The target is a UspA domain-containing protein from Kocuria, and the sequence used here may be only one domain of it.

Target sequence: MSDIPIETPTGDRIIVGVDGSDHSKEALREAARLAQALDAPLEAIACWQDPALYATSYGYIPELDPEAFQSDARRMLQETLQEVFGETRPARLTTRLLRGRAAELLVEESRSARMLVVGARGVGGVLGMILGSVSSALVSHAHCPVLVVRR

The binder is a minibinder of 87 residues.

Starting binder sequence: SKREELREAAKEALEEIKEIIEDLEEKDELPVPNPDTVLSVVEQLFEEIADDDADVDILVSWPLKSPGGPDYLHLRLSGDEFYLEVR

Folding the sequences together gives this model.
């Protein structure tokens, strides 16, 4: 899988990162409202990692199927979309699965996005908002405006 | 009314943000990419607060261009308060 986007689409899309957490579900809701208000397409991106990273860390290769990790991410994304939107999905909603670390991948995707939306989580903060590792990386390195949502 | 008071506060905050963005653009030391997009997002969020959605807690991070690399304009909206800083 390339670390460089193949052919970046237009810079018109609103991107939202989805990891199945309650924070990412809130981010998805706000991203949909934003995309509708701006008359922009919405792309929901979920990231998954190759289990080979665990093998090199532990010095052995567990009985892990990479396709199972991808399938789990796909299932998580679809379940999240069903929970948040039910039968009324945004008209121009698309989805993507990307292989790699979410922080790095979403920073790269920000080069071709109009705006990027993520949920907050974890420790640390900006102006008193506690941020997770992904949202912290984005507020420091993204190439487009970033909206961080916390409820 | 409480709703009218929130709309006035949001309008004043939005005007302050617009002035900061315009000043940054005029100085050309920190040009602001895509200002209309971020202003539209901020305006929509303030309208939601004005409709008594006071549970909104969001951070907008807007990359600026600067001589040593990008600085960021950070805006936090939390209830009926906003906070703004560069870097």
């Amino acid at each position: 899988m390339s670390d460089i986007p193949i052919e970046t689409p237009t810079g018109d899309r609103i991107i939202v990162g989805v990891d199945g957490s309650d924070h990412s579900k809130e981010a998805l809701r706000e991203a949909a409202r934003l995309a509708q208000a701006l008359d922009a397409p919405l792309e929901a991106i979920a990231c998954w990692q190759d289990p080979a990273l665990y093998a090199t860390s532990y010095g052995y290769i567990p009985e892990l199927d990479p396709e199972a990790f991808q399938s789990d991410a796909r299932r998580m994304l679809q379940e999240t979309l069903q929970e948040v939107f039910g039968e009324t999905r945004p008209a121009r909603l698309t989805t993507r699965l990307l292989r790699g670390r979410a922080a790095e991948l979403l920073v790269e995707e920000s080069r071709s996005a109009r705006m990027l939306v993520v949920g907050a989580r974890g420790v640390g903060g900006v102006l008193g908002m506690i941020l997770g590792s992904v949202s912290s990386a984005l507020v420091s390195h993204a190439h487009c405006p970033v909206l961080v949502v916390r409820r | 009314s409480k709703r009218e008071e929130l709309r006035e506060a949001a309008k004043e905050a939005l005007e302050e943000i617009k002035e900061i963005i315009e000043d940054l653009e005029e100085k050309d030391e920190l040009p602001v990419p895509n200002p209309d997009t971020v202003l539209s997002v901020v305006e929509q969020l303030f309208e939601e607060i004005a409709d008594d959605d006071a549970d909104v807690d969001i951070l907008v991070s807007w990359p600026l261009k600067s001589p040593g690399g990008p600085d960021y304009l950070h805006l936090r909206l939390s209830g009926d308060e906003f906070y703004l800083e560069v870097r």

Every structure here is a computed model, and every verdict on binding comes from how a structure prediction model judged the interface, not from a laboratory measurement.

The first mutant combined Q44M, on the binder's second helix, with L59Y, on its first strand. It underperformed the starting design in silico. Before the change, binder Q44 rested against the target's A37, while L59 touched V126, M129 and V148 and paired with V148 backbone to backbone. With both mutations in place, the model no longer settled on a confident placement for either residue. Tyrosine brings a polar hydroxyl and extra size to a spot where leucine met mostly greasy neighbors, which may have hurt, but the pair can't be separated. The starting design remained the running best.

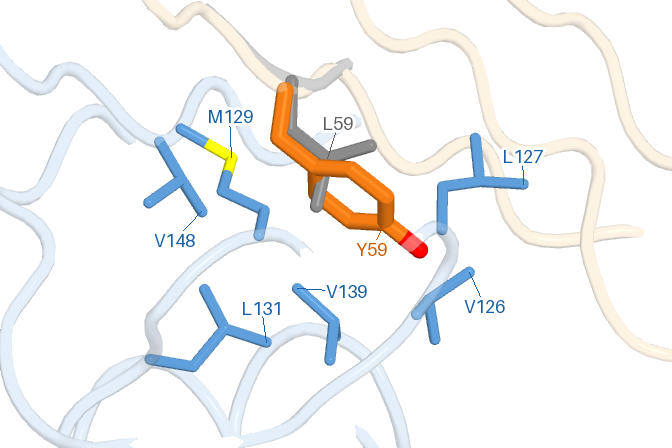
Close-up of L59Y, with the old binder side chain in gray, the new one in orange and target residues including V126, M129 and V148 in blue. Here and below, any dashes link polar atoms that lie close in one sampled model; the discussion ignores those that don't recur across predictions.

The second mutant carried a single mutation on the binder's first strand, L59V. It was predicted to bind far worse than the running best, still the starting design. Leucine had reached the target's V126, M129 and V148, and the confident placement that supported those contacts was lost with valine. Valine is just as greasy but smaller, so a likely reason is that it filled less of the space between these target residues. The mutation was not kept.

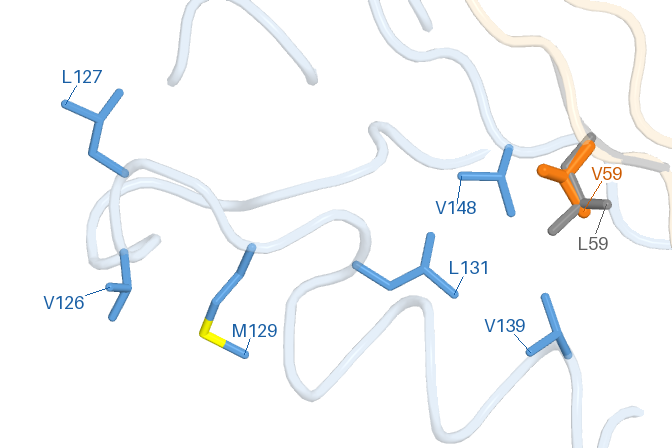
Close-up of L59V beside the target's V126, M129 and V148.

Next came D57Y, two residues earlier on the same binder strand. The calculation disfavored it against the running best. D57 had lain against the target's R150 and paired with it through the backbone. The model gave no trustworthy position for Y57. Aspartate is negatively charged and R150 is positively charged, so replacing the acid with a neutral aromatic ring probably gave up a favorable match. The aspartate stayed.

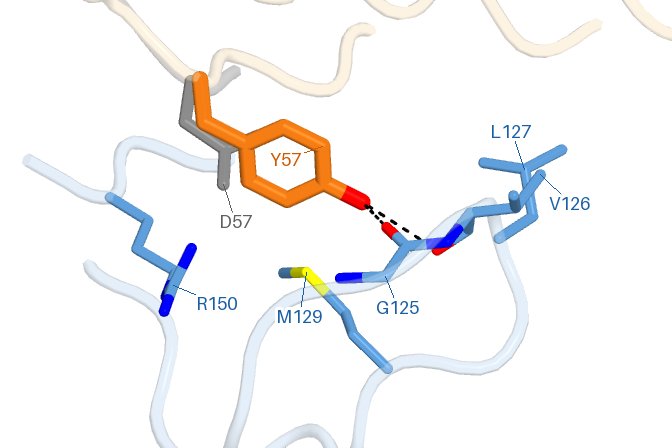
Close-up of D57Y near the target's R150, M129 and L127.

The mutation E48K reversed a charge on the binder's second helix. The mutant came out level with the running best in the prediction. E48 had formed a salt bridge with the target's R33 while sitting close to another acid, the target's E30. K48 touched both residues, but now its positive charge was near that of R33. One plausible reading is a trade: the salt bridge was lost, and so was the crowding of two acids. With no gain to show, the mutation was not carried forward.

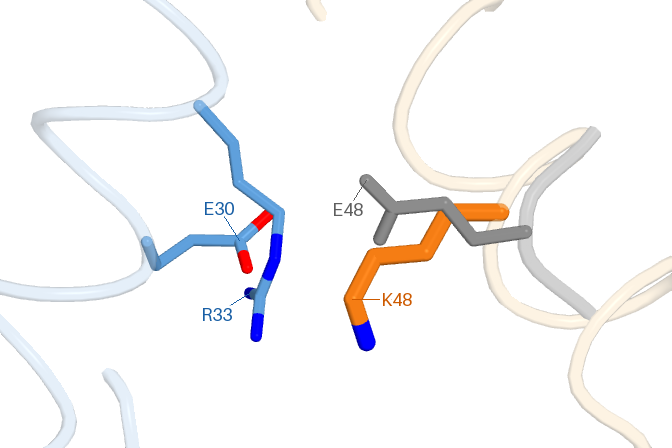
Close-up of E48K between the target's E30 and R33.

L59R put a long, charged side chain at the strand position already tested with tyrosine and valine. This mutant was predicted to destabilize the complex relative to the running best. Leucine's contacts with the target's V126, M129 and V148 gave way to a model without a reliable placement for the arginine. A positive charge is poorly suited to such greasy neighbors, which probably contributed. L59 was retained.

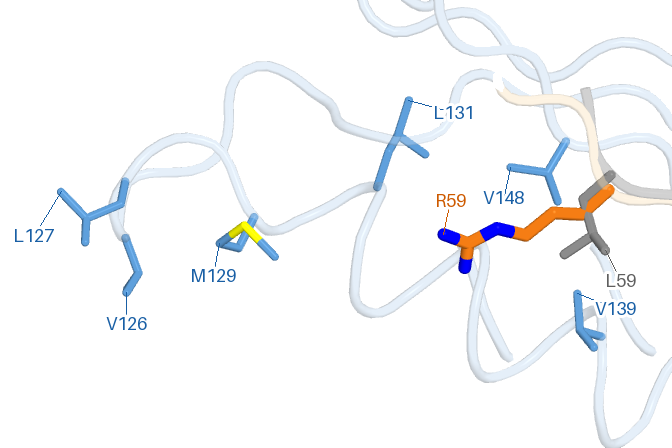
Close-up of L59R facing the target's V126, M129 and V148.

Another mutant paired S40R, on the binder's second helix, with V56L, in the loop just before its first strand. It far outperformed the running best in silico. S40 had made only slight contact with the target's L38. R40 lay against L38 more fully, and its side chain hydrogen-bonded to the backbone of the target's A37, despite having the like-charged R114 nearby. Residue 56 brushed the target's R151 both before and after. Elsewhere, binder I58 gained contact with the target's E30, and P63 lost contact with P145. The longer, polar arginine may have helped by reaching more of the target, but no mutant tested either change alone. Both mutations were carried forward in the new running best.

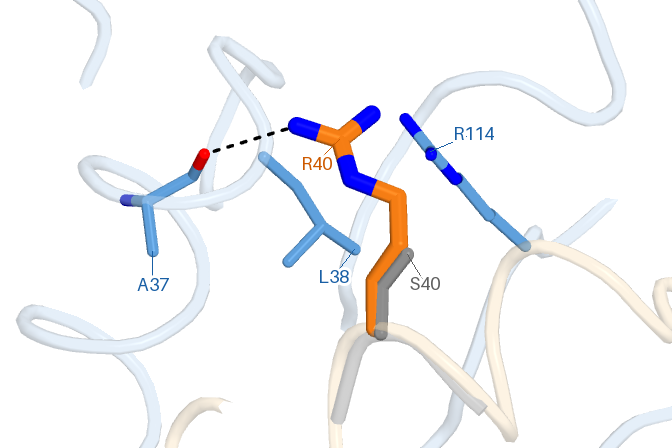
Close-up of S40R near the target's A37, L38 and R114.

L56E then changed the loop residue that had just become leucine. The mutant was predicted to bind far worse than the running best. L56 had only grazed the target's R151, and E56 had no confident placement at all. An acid near an arginine might have been expected to help, so charge alone does not account for the result, and the contacts offer no clear explanation. L56 stayed.

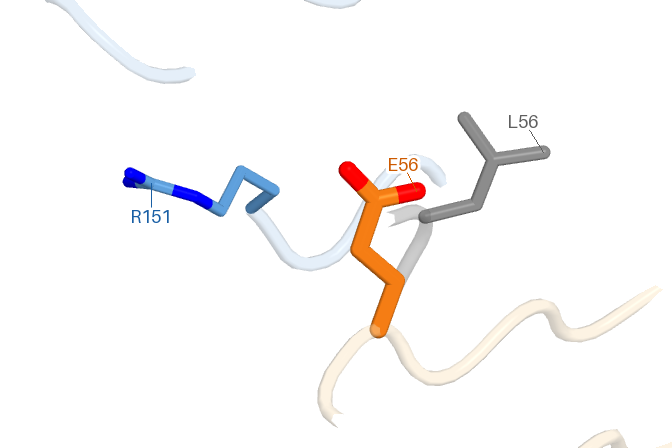
Close-up of L56E near the target's R151.

Q44W placed a large aromatic side chain on the binder's second helix. It came out behind the running best in the prediction. Q44 had touched the target's L34 and A37; W44 kept both contacts and added R33. Yet other binder residues lost ground: V41 no longer touched L34, L45 no longer touched E30, and the backbone of D55 lost its hydrogen bond to R151. The bulk of tryptophan may have disturbed the surrounding fit, at a greater cost than its own added contact could repay. The glutamine was kept.

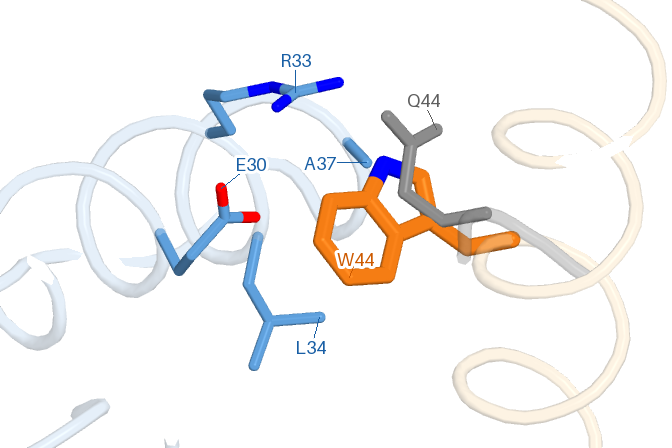
Close-up of Q44W against the target's R33, L34 and A37.

The next mutant made two changes on the binder's first strand, L59F and S61I. The calculation disfavored the combination. F59 kept its backbone pairing and its contact with the target's V148, but lost V126 and M129. I61 still touched V139 and still paired with the backbone of V146. The D55 backbone hydrogen bond to the target's R151 also disappeared. Phenylalanine's rigid ring may have been a poorer fit than leucine among these residues, though the share owed to S61I is unknown. Neither mutation was adopted.

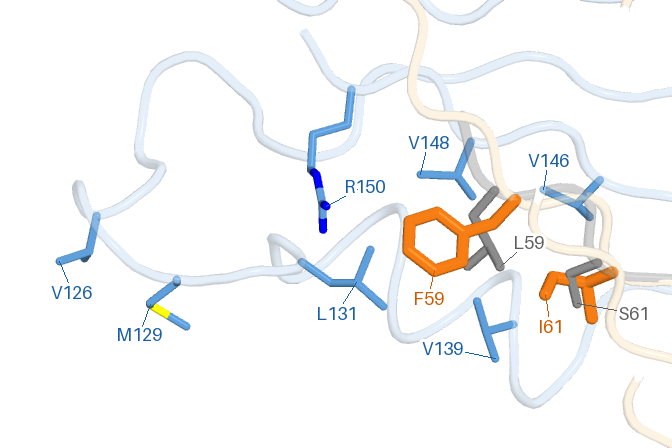
Close-up of L59F and S61I near the target's V126, M129, V139 and V148.

L24Y changed a residue on the binder's first helix. It was predicted to stabilize the complex, coming out plainly ahead of the running best. Neither leucine nor tyrosine at this position had a steady contact with the target. Away from the mutation, the side chain of binder S61 gained a hydrogen bond to the backbone of the target's V139, and Y72 gained contact with H141. Those shifts accompanied the improvement, but nothing in the contacts shows how residue 24 would have caused them. L24Y joined S40R and V56L in the running best.

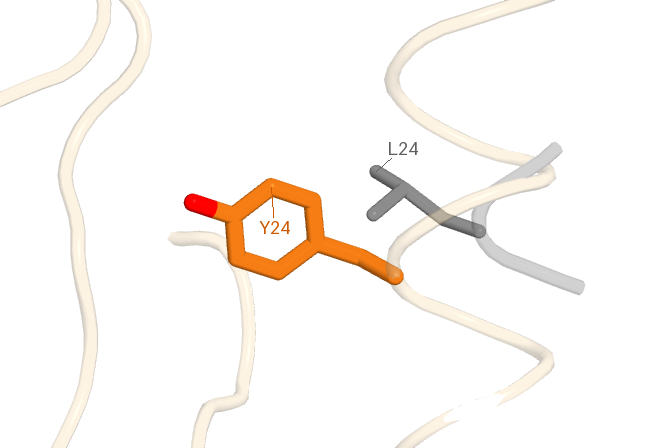
Close-up of L24Y on the binder, with no target residue near enough to be drawn.

One mutant joined Q44I, on the second helix, to S61M, on the first strand. It underperformed the running best. I44 kept the target's L34 and A37 and added L38. M61 kept its contact with V139 and its backbone pairing with V146, but the serine side chain's hydrogen bond to the backbone of V139 was gone. Binder D57 also lost a salt bridge with R151, and I58 lost contact with V149. Methionine cannot replace serine's hydroxyl, which may be part of the cost, but the two mutations were not separated. Both were dropped.

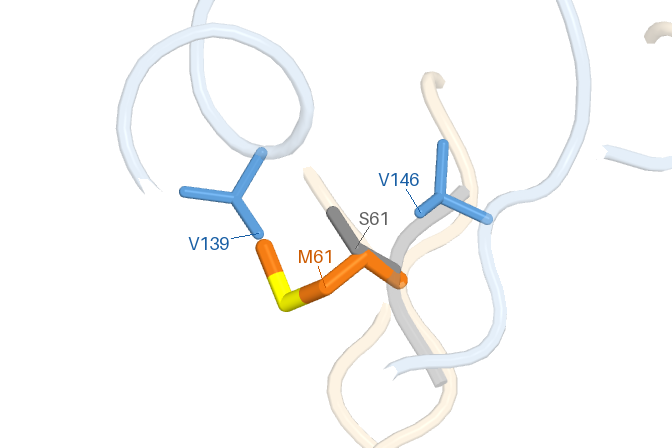
Close-up of S61M near the target's V139 and V146.

L56F returned to the loop before the first strand. The mutant was predicted to bind far worse than the running best. Leucine had grazed the target's R151, whereas phenylalanine grazed E30 instead. At the same time, binder D57 lost its salt bridge with R151. The bulkier ring may have upset the neighboring acid's position, though such slight direct contacts make the size of the drop hard to explain. Leucine remained.

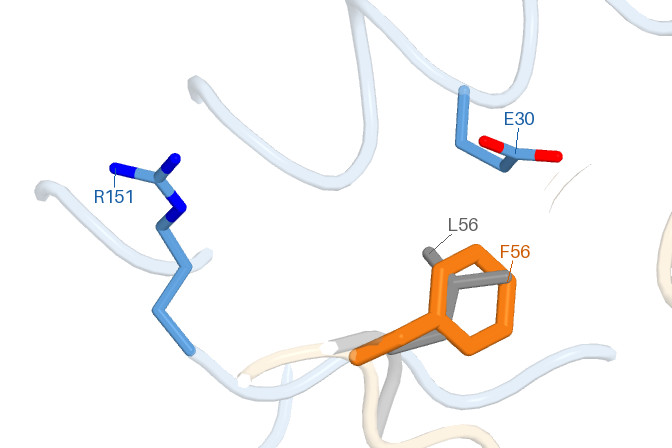
Close-up of L56F near the target's E30 and R151.

N34S shortened a side chain in the loop leading into the binder's second helix. It was predicted to bind worse than the running best. The side chain of N34 had hydrogen-bonded to the backbone of the target's R114 and had touched both R114 and P145. S34 kept only P145. Binder L59 gained contact with V148, but D57 lost its salt bridge with R151 and I58 its contact with E30. Serine is polar too, but shorter, so reduced reach is a reasonable explanation. N34 was kept.

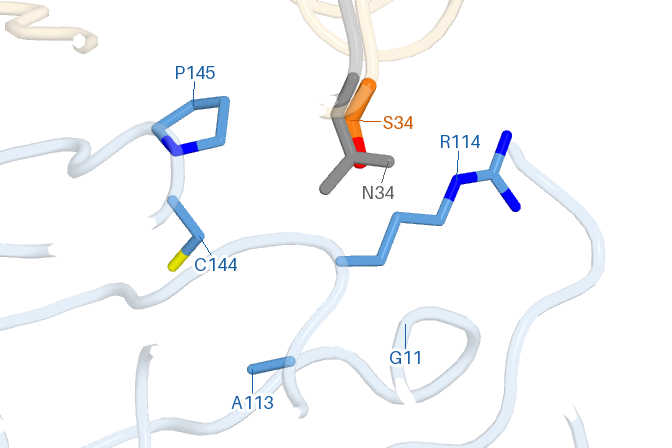
Close-up of N34S near the target's R114 and P145.

Another double mutant carried D57N and S61R, both on the binder's first strand. It came out far behind the running best in the prediction. D57 had formed salt bridges with the target's R150 and R151, while S61 had touched V139 and hydrogen-bonded to its backbone. Neither replacement had a confident placement. Asparagine lacks the negative charge that suited the two arginines, a probable part of the loss, but the contribution of S61R cannot be told apart. Both original residues stayed.

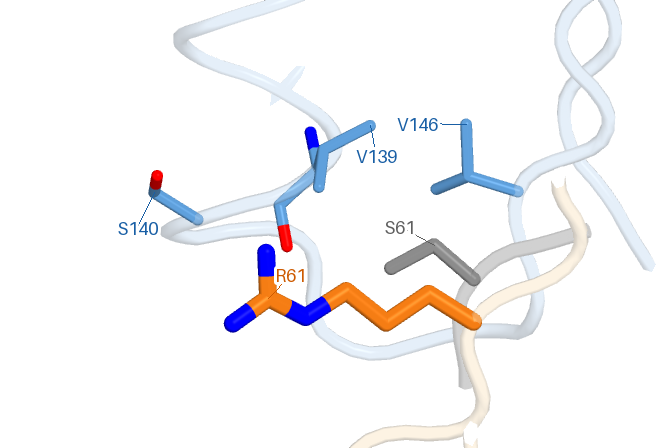
Close-up of S61R near the target's V139, S140 and V146.

I58V trimmed a greasy side chain on the binder's first strand. The mutant outperformed the running best in silico by a plain margin. I58 had touched the target's E30, L147 and V149; V58 kept the latter two and gave up E30. Binder D55 gained contact with R151, while N34 lost R114 and Y72 lost H141. The smaller side chain may have suited the greasy pair while avoiding the charged E30, but the mixed changes elsewhere leave that uncertain. I58V was carried forward with S40R, V56L and L24Y.

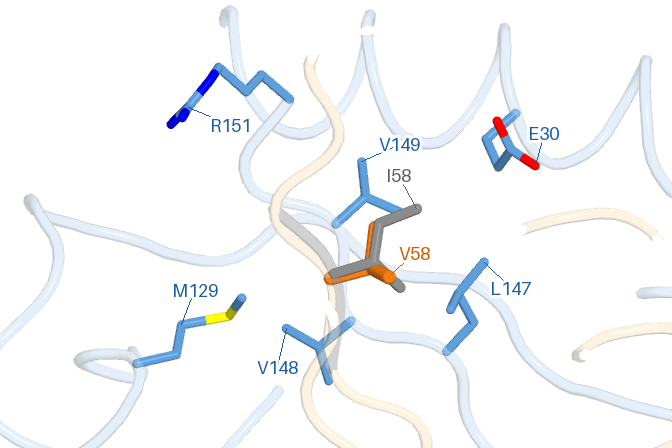
Close-up of I58V near the target's E30, L147 and V149.

A further mutant combined E26A, on the binder's first helix, with D52E, at the end of its second. It was predicted to perform about the same as the running best. None of the old or new side chains had a steady contact with the target, in keeping with the small effect. Binder Y72 did gain contact with V139 and H141, without a clear benefit in the prediction. The running best was left unchanged.

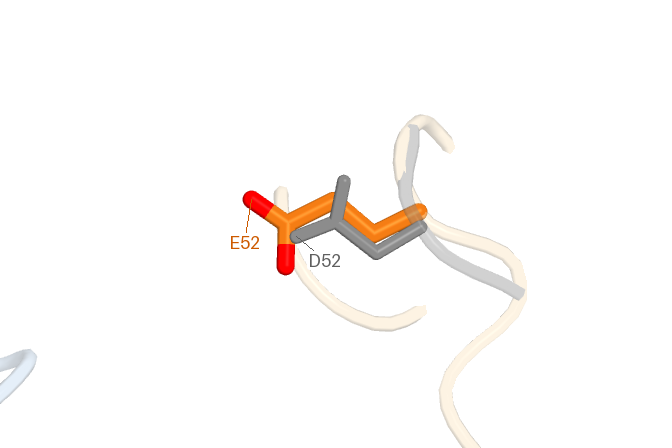
Close-up of D52E on the binder, with no target residue near enough to be drawn.

The overall best was therefore the design carrying S40R, V56L, L24Y and I58V. It was predicted to bind far better than the starting design, with a confidently modelled interface.

Final binder sequence: SKREELREAAKEALEEIKEIIEDYEEKDELPVPNPDTVLRVVEQLFEEIADDDADLDVLVSWPLKSPGGPDYLHLRLSGDEFYLEVR

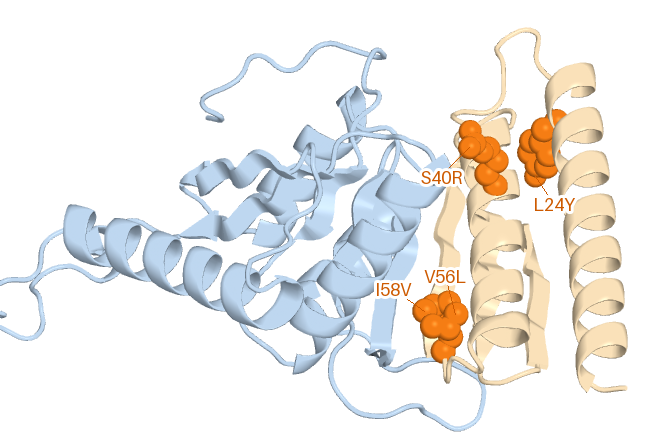
The whole final complex, with the target in pale blue, the binder in pale orange and the side chains changed from the start shown as orange spheres.

For this target, the predictions favor a binder that joins a helix and a strand to the surface. On the strand, position 59 favored leucine near the target's M129 and V148: valine and arginine each fared worse alone, as did tyrosine and phenylalanine within pairs. Position 58 favored valine over isoleucine against L147 and V149. Position 57 favored an acid facing R150 and R151; tyrosine lost out alone, and asparagine did so only alongside S61R. Small, polar serine is the cautious choice at 61, since isoleucine, methionine and arginine all appeared in losing pairs.

On the helix, glutamine at 44 was favored over tryptophan near L34 and A37, with methionine and isoleucine less certain because they were tested in pairs. Arginine at 40 looks promising beside A37 and L38, though its benefit was never separated from that of V56L. Position 48 tolerated either charge between E30 and R33. In the loops, asparagine was favored over serine at 34, and leucine over glutamate or phenylalanine at 56. The things to avoid are poorly fitting bulk at 44, charge at 59, and loss of the acid at 57. The gain from L24Y, far from any steady contact, is a reminder that the contacts do not explain every prediction.